The target is a DUF2007 domain-containing protein, with this sequence: MERKAILLRNSSEESKEAENILKEFNIDYAQLFSTSEGRLPSIISPDSAYAYEGIEGVRLFARGANKTK

The starting design is a 94-residue minibinder: SIVFETPDARAEVQPLRDESEDSALYRMNLRVKVGGKTIERTFRVRLRRENGRVRATIRDENGNEIQSLQFSGSRRDVLQKVFEYLIEYVRQLQ

Predicted starting complex, target first:
């Protein structure tokens, strides 16, 4: 069974845009509001240890995930 | 020990040993509420600092690697994200 990607987010505009990007690319994900002081938004991929941080990381993840479908 | 907590989950993190100046091993004891029941799991998390980032390698009680993660930030920031990941990991197993 394939595990979902996880969006770690807060209430920032960057996090809202990250969610919009994942929905636009029809990516199956779960989201969690994070209290980490580290960089947010962040994506945790079940298939990679790559650091998908910030909106640029979310865009990279979404485009890569869409290509490998 | 460090404690992370949300309304539906709690983890206690105990340092097990320093392996080098850039690597340390931790035990995370996690409790997560899922569908009215409490799921309890123990994980080992190795944090290794690599070129301004922290890589976390997460293993279950049997020693099987379940995920590798990499984030910028402090060891505590990354342990927080590991805690959050593991909540969802446990939820997805149910």
């Amino acid at each position: 069974m394939e595990r979902k990607a996880i969006l770690l987010r807060n209430s920032s505009e960057e996090s809202k845009e990250a969610e919009n990007i994942l929905k636009e690319f029809n990516i199956d994900y779960a989201q969690l509001f994070s209290t980490s002081e580290g960089r947010l938004p962040s994506i945790i991929s079940p298939d990679s240890a790559y650091a998908y941080e910030g909106i640029e990381g979310v865009r990279l993840f979404a485009r890569g995930a869409n290509k490998t479908k | 020990s460090i404690v992370f907590e949300t309304p539906d989950a709690r983890a206690e993190v105990q340092p097990l040993r320093d392996e080098s100046e850039d690597s340390a091993l931790y035990r995370m004891n996690l409790r997560v509420k899922v569908g009215g029941k409490t799921i309890e799991r123990t994980f080992r998390v190795r944090l290794r600092r690599e070129n301004g980032r922290v890589r976390a390698t997460i293993r279950d009680e049997n020693g099987n690697e379940i995920q590798s993660l990499q984030f910028s930030g402090s060891r505590r920031d990354v342990l927080q994200k590991v805690f959050e990941y593991l909540i969802e990991y446990v939820r997805q197993l149910q």

The site combines target strand residues, including Ile6, Leu8, Leu32 and Ile44, with loops around Arg3, Ser36 and Ala51. The binder meets it mainly with its sixth strand (around residues 66 to 71) and its helix (contacting from residue 77 onward). All structures and binding effects here come from computation, with no laboratory measurement behind them. Each step mutates the template, meaning the best binder design so far.

## Step 1: Positions 53, 55 and 81

Arg53Tyr, Arg55Gln and Lys81Met together are likely to harm binding relative to the template. No reliable complex emerges, so only the old contacts can guide us. Binder Arg53, on the fifth strand, and Lys81, on the helix, both form salt bridges with target Glu53, and Lys81 also hydrogen-bonds to target Ser42 and the Arg39 backbone. Removing both charges may leave that acid without a partner.

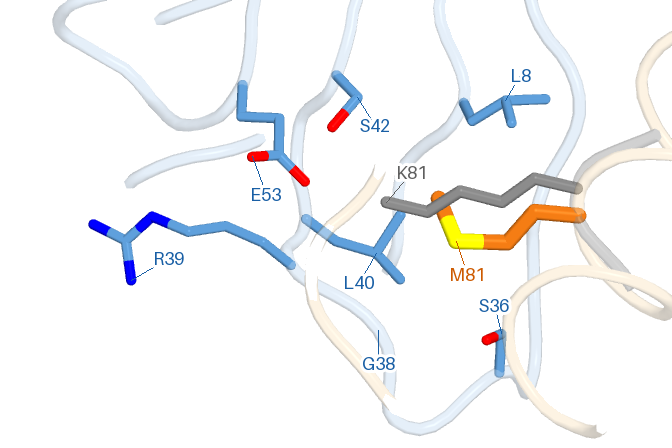
Lys81Met near target Arg39, Ser42 and Glu53, with the old side chain gray, the new one orange and target residues blue. In every panel, a dashed line is a polar contact in that particular model; the text goes by what most predictions agree on, which may be fewer bonds.

## Step 2: Positions 55, 66 and 81

The Arg55Tyr, Ile66Lys and Lys81Ile variant is predicted to bind more weakly than the template. Again the model cannot place it with confidence. Isoleucine, like methionine, lacks lysine's charged tip, which points tentatively to position 81, although both steps also replace binder Arg55.

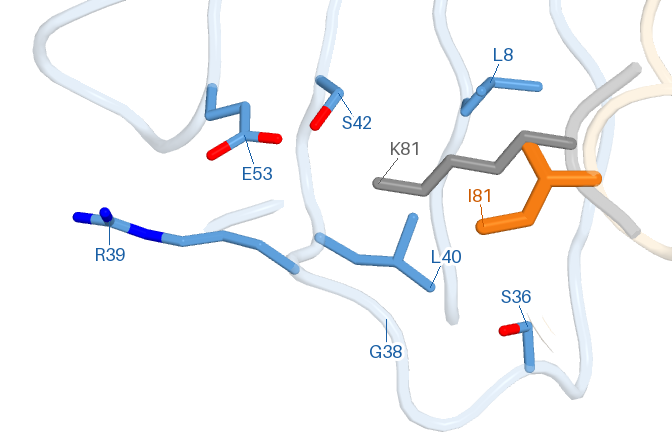
Lys81Ile beside target Leu8, Ser42 and Glu53.

## Step 3: Positions 57 and 71

The Thr57Val and Phe71Met variant looks, by prediction, like a far better binder than the template. Position 57 has no lasting target contact either way. Phe71 packs against target Ser42, Ile44 and Glu53, whereas Met71 only grazes the target. Next door, binder Gln70 gains a backbone-to-backbone hydrogen bond with target Ala51, and binder Gln67 reaches the target's Ser48 backbone. Perhaps the slimmer, flexible methionine lets the strand settle. Both mutations enter the template.

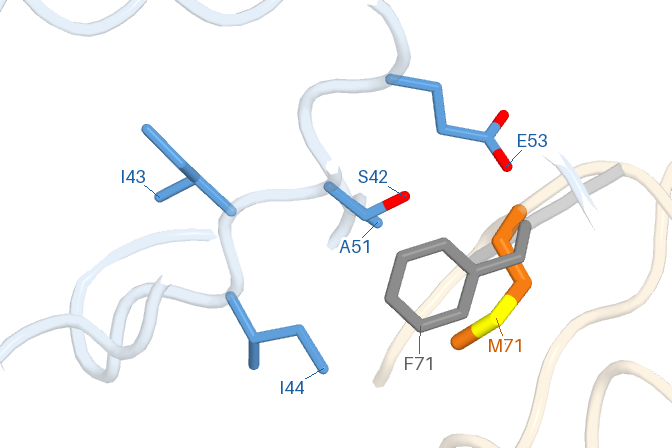
Phe71Met among target Ser42, Ile44, Ala51 and Glu53.

## Step 4: Positions 70, 85 and 93

In silico, Gln70Leu, Tyr85Phe and Leu93Glu should raise affinity. Leu70 keeps the backbone bonds to target Ala49 and Ala51 and the packing on target Tyr50. Phe85 gives up a hydrogen bond to target Arg3 but stays against target Ile6 and Ile44, while position 93 makes no steady contact. Nonpolar side chains may suit these surfaces, but no new contact explains the gain. All three are kept.

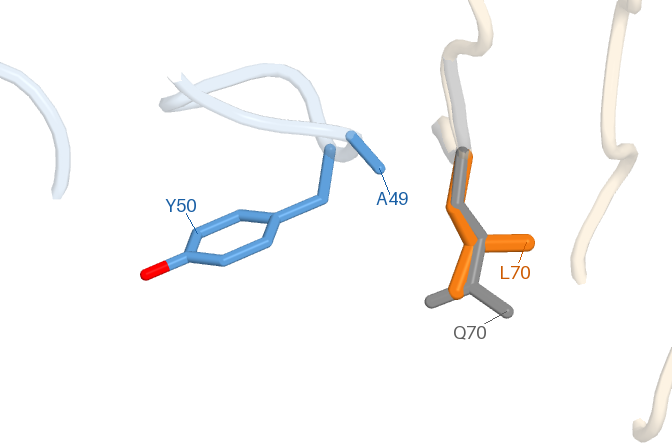
Gln70Leu beside target Ala49 and Tyr50.

## Step 5: Positions 77 and 88

Relative to the template, Asp77Asn with Glu88Ala weakens the modelled association. Asn77 loses a backbone hydrogen bond with target Ser36 and packing on target Glu37. Further along the helix, Ala88 still touches target Ile6 but no longer reaches target Ala30. Either loss could matter.

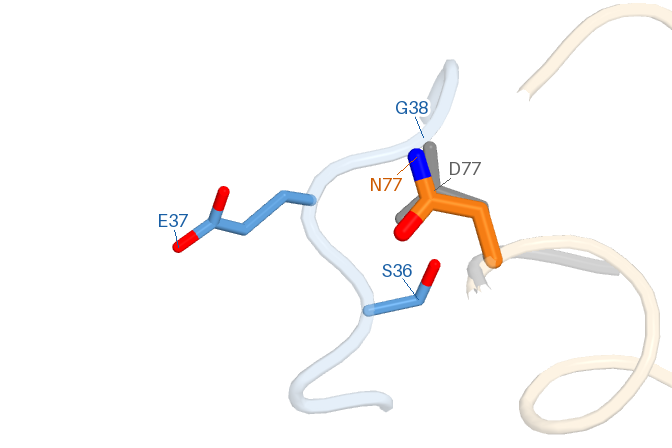
Asp77Asn by target Ser36, Glu37 and Gly38.

## Step 6: Positions 6 and 80

Thr6Gln with Gln80Ile is likely to benefit binding. On the binder's first strand, the longer Gln6 reaches the backbone of target Phe33, where threonine makes no steady contact. Ile80 keeps the packing on target Ser36 but drops a hydrogen bond to target Thr35, which binder Glu84 picks up. The pair seems to extend the interface at little cost, and both join the template.

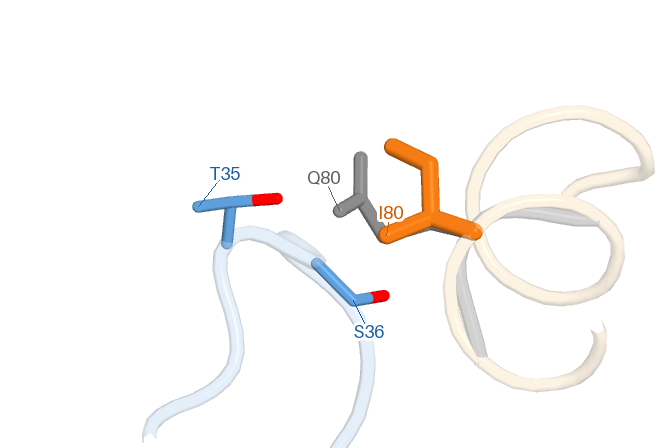
Gln80Ile next to target Thr35 and Ser36.

## Step 7: Positions 70 and 81

Set against the template, the Leu70Asn and Lys81Leu variant is a weaker predicted binder. Asn70 preserves leucine's contacts. Leu81 still packs on target Leu8 and Ser36, but loses the bonds to target Arg39, Ser42 and Glu53. Binder Arg53 gains a salt bridge to that glutamate, apparently without making up the difference. Lysine probably fits because it offers both a greasy stem and a charged end.

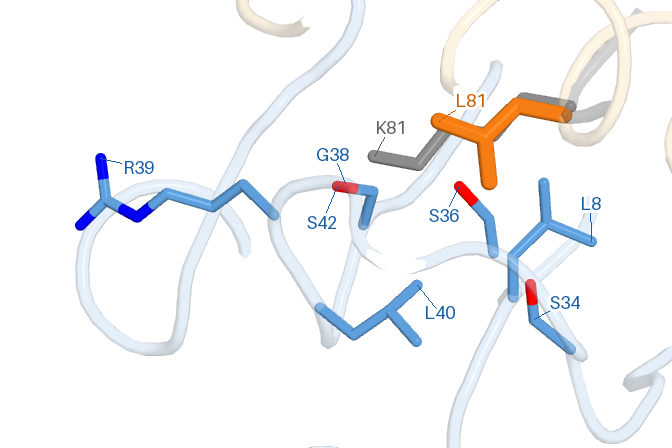
Lys81Leu among target Leu8, Ser36, Arg39 and Ser42.

## Step 8: Positions 71 and 80

The Met71Phe and Ile80Gln variant looks far worse than the template in the prediction. Both mutations restore starting residues. Phe71 packs on target Ile44 and Ala51, and Gln80 takes target Thr35 back from binder Glu84, while binder Arg55 loses a hydrogen bond to the target's Ala49 backbone. Both restored residues touch the target more, so extra local contact need not improve the whole.

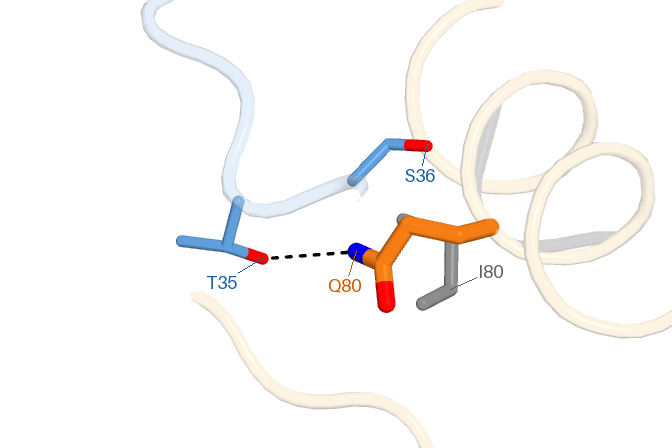
Ile80Gln beside target Thr35 and Ser36.

## Step 9: Positions 69, 85 and 88

In silico, Leu69Ser, Phe85Tyr and Glu88Gln should lower affinity. Little Ser69 only brushes target Ile44, which leucine packs against. Tyr85 loses contact with target Arg3, as do binder Ile66 and Gln67. Gln88 trades packing on target Ala30 for a bond to the target's Gln31 backbone. Poorer cover of Ile44 and the loosened hold on Arg3 are plausible causes.

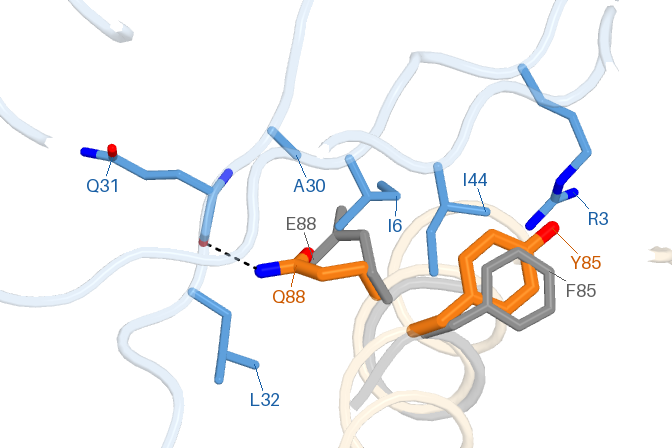
Glu88Gln and Phe85Tyr near target Arg3, Ile6, Ala30, Gln31 and Ile44.

## Step 10: Positions 67 and 68

Gln67Phe with Ser68Val weakens the predicted association relative to the template. The Gln67 amide hydrogen-bonds to target Arg3 and the backbones of target Ser45 and Ser48. Phenylalanine can do none of this and rests on target Ile44 instead. Position 68 stays marginal, while binder residues 66 and 70 each lose a backbone bond, suggesting a less well seated strand.

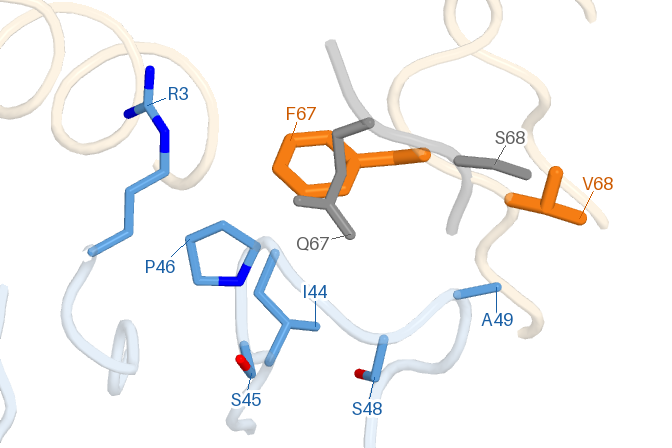
Gln67Phe and Ser68Val near target Arg3, Ile44, Ser45 and Ser48.

## Step 11: Positions 67 and 85

Gln67Met with Phe85Gln is likely to be very detrimental to binding. There is no dependable structure to inspect. Chemically, the pair removes a hydrogen-bonding amide from position 67 and puts one where a ring covers target Ile6 and Ile44, so both spots may be mismatched.

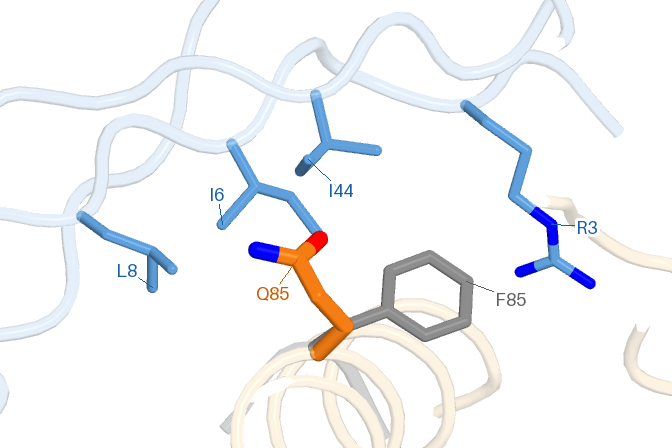
Phe85Gln facing target Arg3, Ile6, Leu8 and Ile44.

## Step 12: Positions 77 and 89

The Asp77Thr and Tyr89Phe variant is predicted to bind about as well as the template, which stays unchanged. Thr77 loses the backbone bond with target Ser36, and Phe89 packs on target Arg3 just as tyrosine does. Neither that bond nor the hydroxyl seems essential, which shifts suspicion in step 5 toward Glu88Ala.

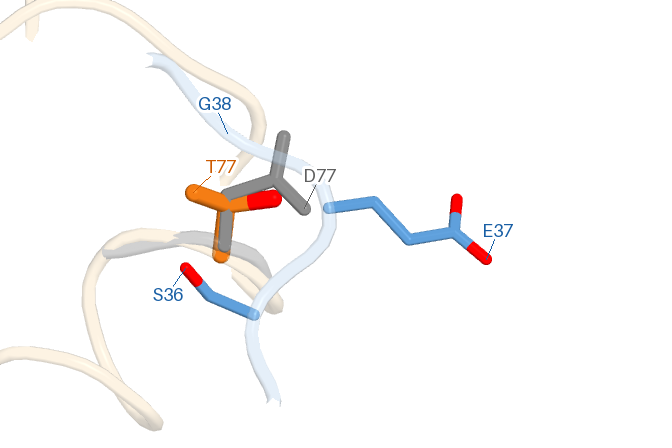
Asp77Thr alongside target Ser36, Glu37 and Gly38.

## Step 13: Positions 80 and 88

The Ile80Leu and Glu88Tyr variant looks like a worse binder in the model. Leu80 still touches target Ser36, and Tyr88 adds target Leu32 to its packing partners. However, binder Gln6, Arg55 and Gln67 each lose a hydrogen bond to the target backbone. The bulky ring may nudge the binder out of position.

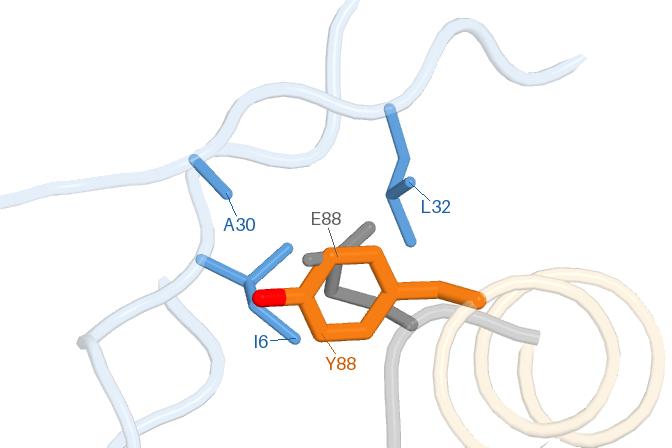
Glu88Tyr against target Ile6, Ala30 and Leu32.

## Step 14: Positions 67 and 70

In silico, Gln67Glu with Leu70Asn should lower affinity sharply. Glu67 gains a salt bridge with target Arg3 but loses the bonds to target Ser45 and Ser48, probably because a carboxylate cannot donate hydrogen bonds to backbone carbonyls. Asn70 keeps its backbone pairing but this time loses target Tyr50.

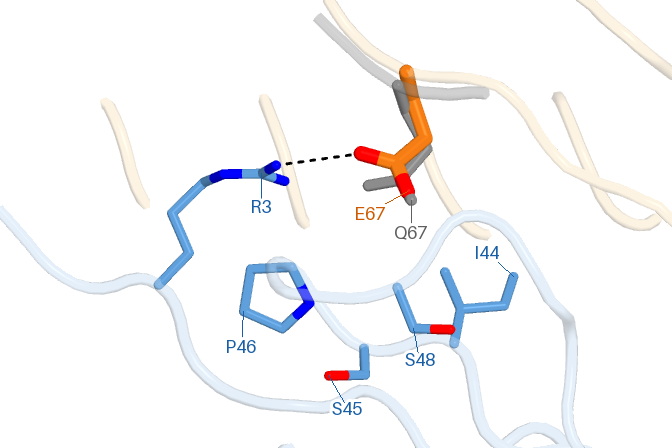
Gln67Glu near target Arg3, Ser45 and Ser48.

## Step 15: Positions 66 and 70

Relative to the template, Ile66Glu with Leu70Met greatly weakens the computed association. Met70 reproduces leucine's contacts. Glu66 loses the backbone bond with target Arg3 and forms no salt bridge, and neighboring Gln67 lets go of target Arg3 and Ser45. Position 66 is the likelier cause, since isoleucine favors strand geometry more than glutamate does.

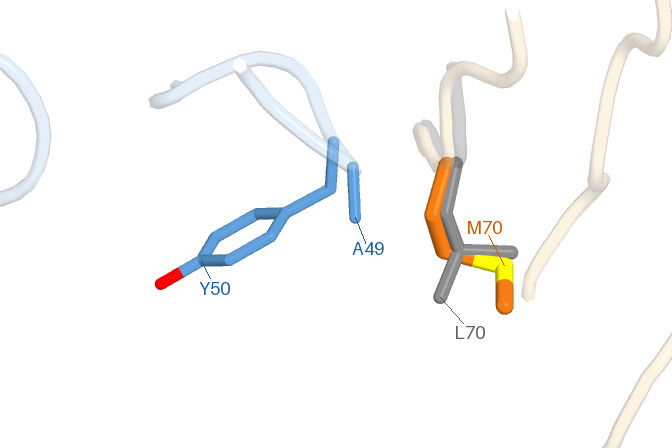
Leu70Met next to target Ala49 and Tyr50.

## Step 16: Positions 81 and 84

Lys81Leu with Glu84Asp is likely to harm binding. Leu81 again keeps its packing and forfeits its polar bonds. Asp84 retains target Leu8, Leu32 and Ser34 but loses both hydrogen bonds to target Thr35, presumably because it is one carbon shorter.

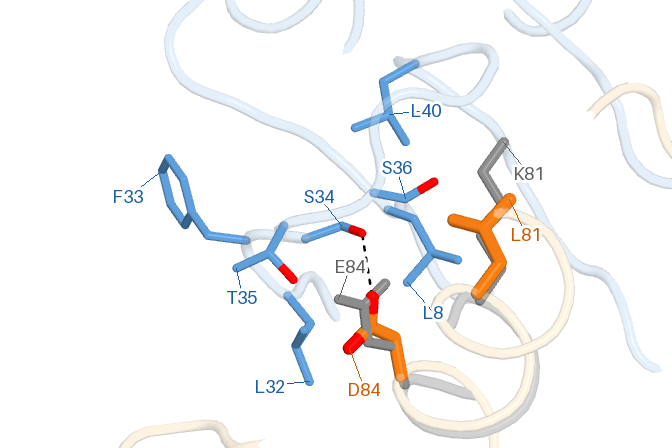
Lys81Leu and Glu84Asp near target Leu8, Leu32, Ser34 and Thr35.

## Step 17: Positions 67 and 89

The Gln67His and Tyr89Phe variant is expected to be a weaker binder than the template. His67 keeps the bonds to target Ser45 and Ser48 and packs on target Pro46, but both it and binder Ile66 lose target Arg3. Since Phe89 appears tolerated in step 12, histidine is the likelier cause, performing only part of glutamine's job.

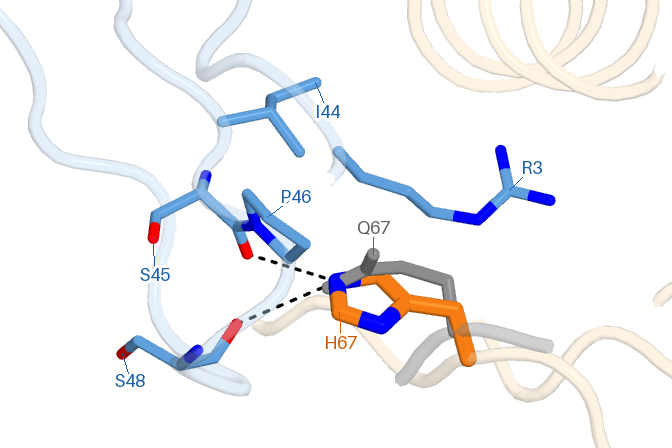
Gln67His among target Arg3, Ser45, Pro46 and Ser48.

## Step 18: Positions 67, 69 and 92

The Gln67Asn, Leu69Gln and Gln92Asn variant looks far worse by prediction, and its placement is uncertain. Shorter amides may fall short of their partners, including target Lys4, whose backbone binder Gln92 hydrogen-bonds to. Gln69 also offers a polar group in place of the leucine covering target Ile44.

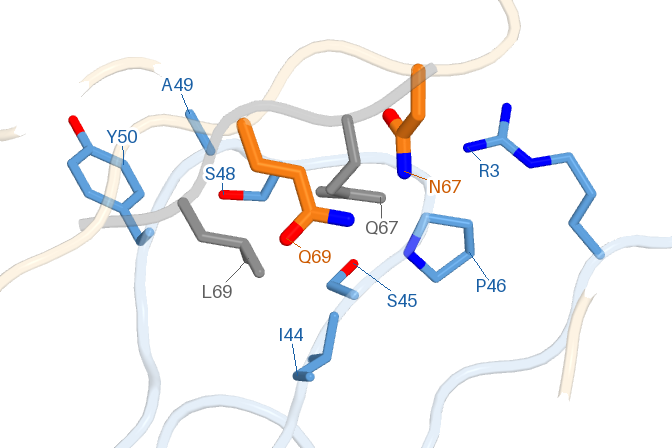
Gln67Asn and Leu69Gln near target Arg3, Ile44, Ser45 and Ser48.

## Step 19: Positions 70 and 88

In silico, Leu70Glu with Glu88Lys should lower affinity substantially. No trustworthy complex results. One mutation puts a charge where leucine meets target Tyr50, and the other reverses the charge beside target Ile6 and Ala30. Their effects cannot be separated.

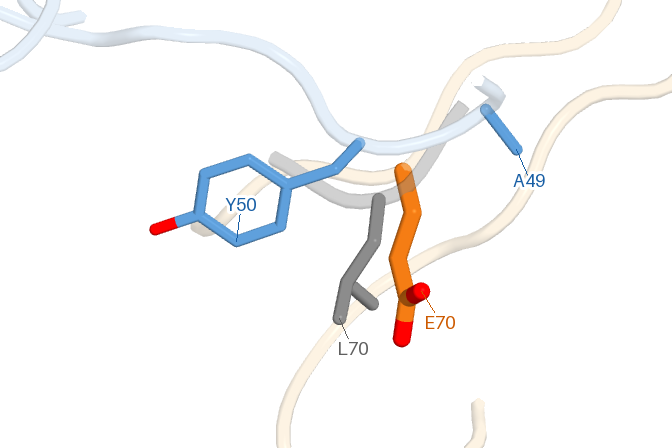
Leu70Glu by target Ala49 and Tyr50.

## What the target wants

The best design is the template from step 6, carrying Thr6Gln, Thr57Val, Gln70Leu, Phe71Met, Gln80Ile, Tyr85Phe and Leu93Glu. It has a confidently modelled interface and is predicted to bind far better than the start.

Its sequence is: SIVFEQPDARAEVQPLRDESEDSALYRMNLRVKVGGKTIERTFRVRLRRENGRVRAVIRDENGNEIQSLLMSGSRRDVLIKVFEFLIEYVRQEQ

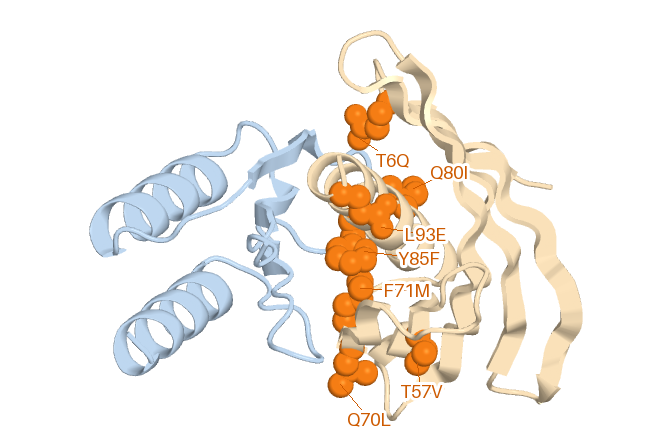
The final complex, with the target pale blue, the binder pale orange and side chains that differ from the start as orange spheres.

Because mutations always come in groups, single-position preferences are inferences. On the binder's sixth strand, the predictions favor Ile66 with its backbone against target Arg3, and Gln67 linking target Arg3, Ser45 and Ser48. They favor leucine at 69 over target Ile44, leucine at 70 against target Tyr50 with its backbone paired to Ala49 and Ala51, and flexible methionine at 71.

On the helix, they favor Ile80 against target Ser36, Lys81 for the polar cluster of target Arg39, Ser42 and Glu53, and Glu84 long enough to reach target Thr35. Phe85 covers target Ile6 and Ile44, with Glu88 alongside, and binder Gln6 adds a bond to target Phe33. Positions 77 and 89 seem to allow some latitude.

The predictions argue against replacing Gln67 or Glu88, making position 81 nonpolar, putting charges at 66 or 70, placing polar side chains over target Ile44, and adding aromatic bulk merely to gain contacts.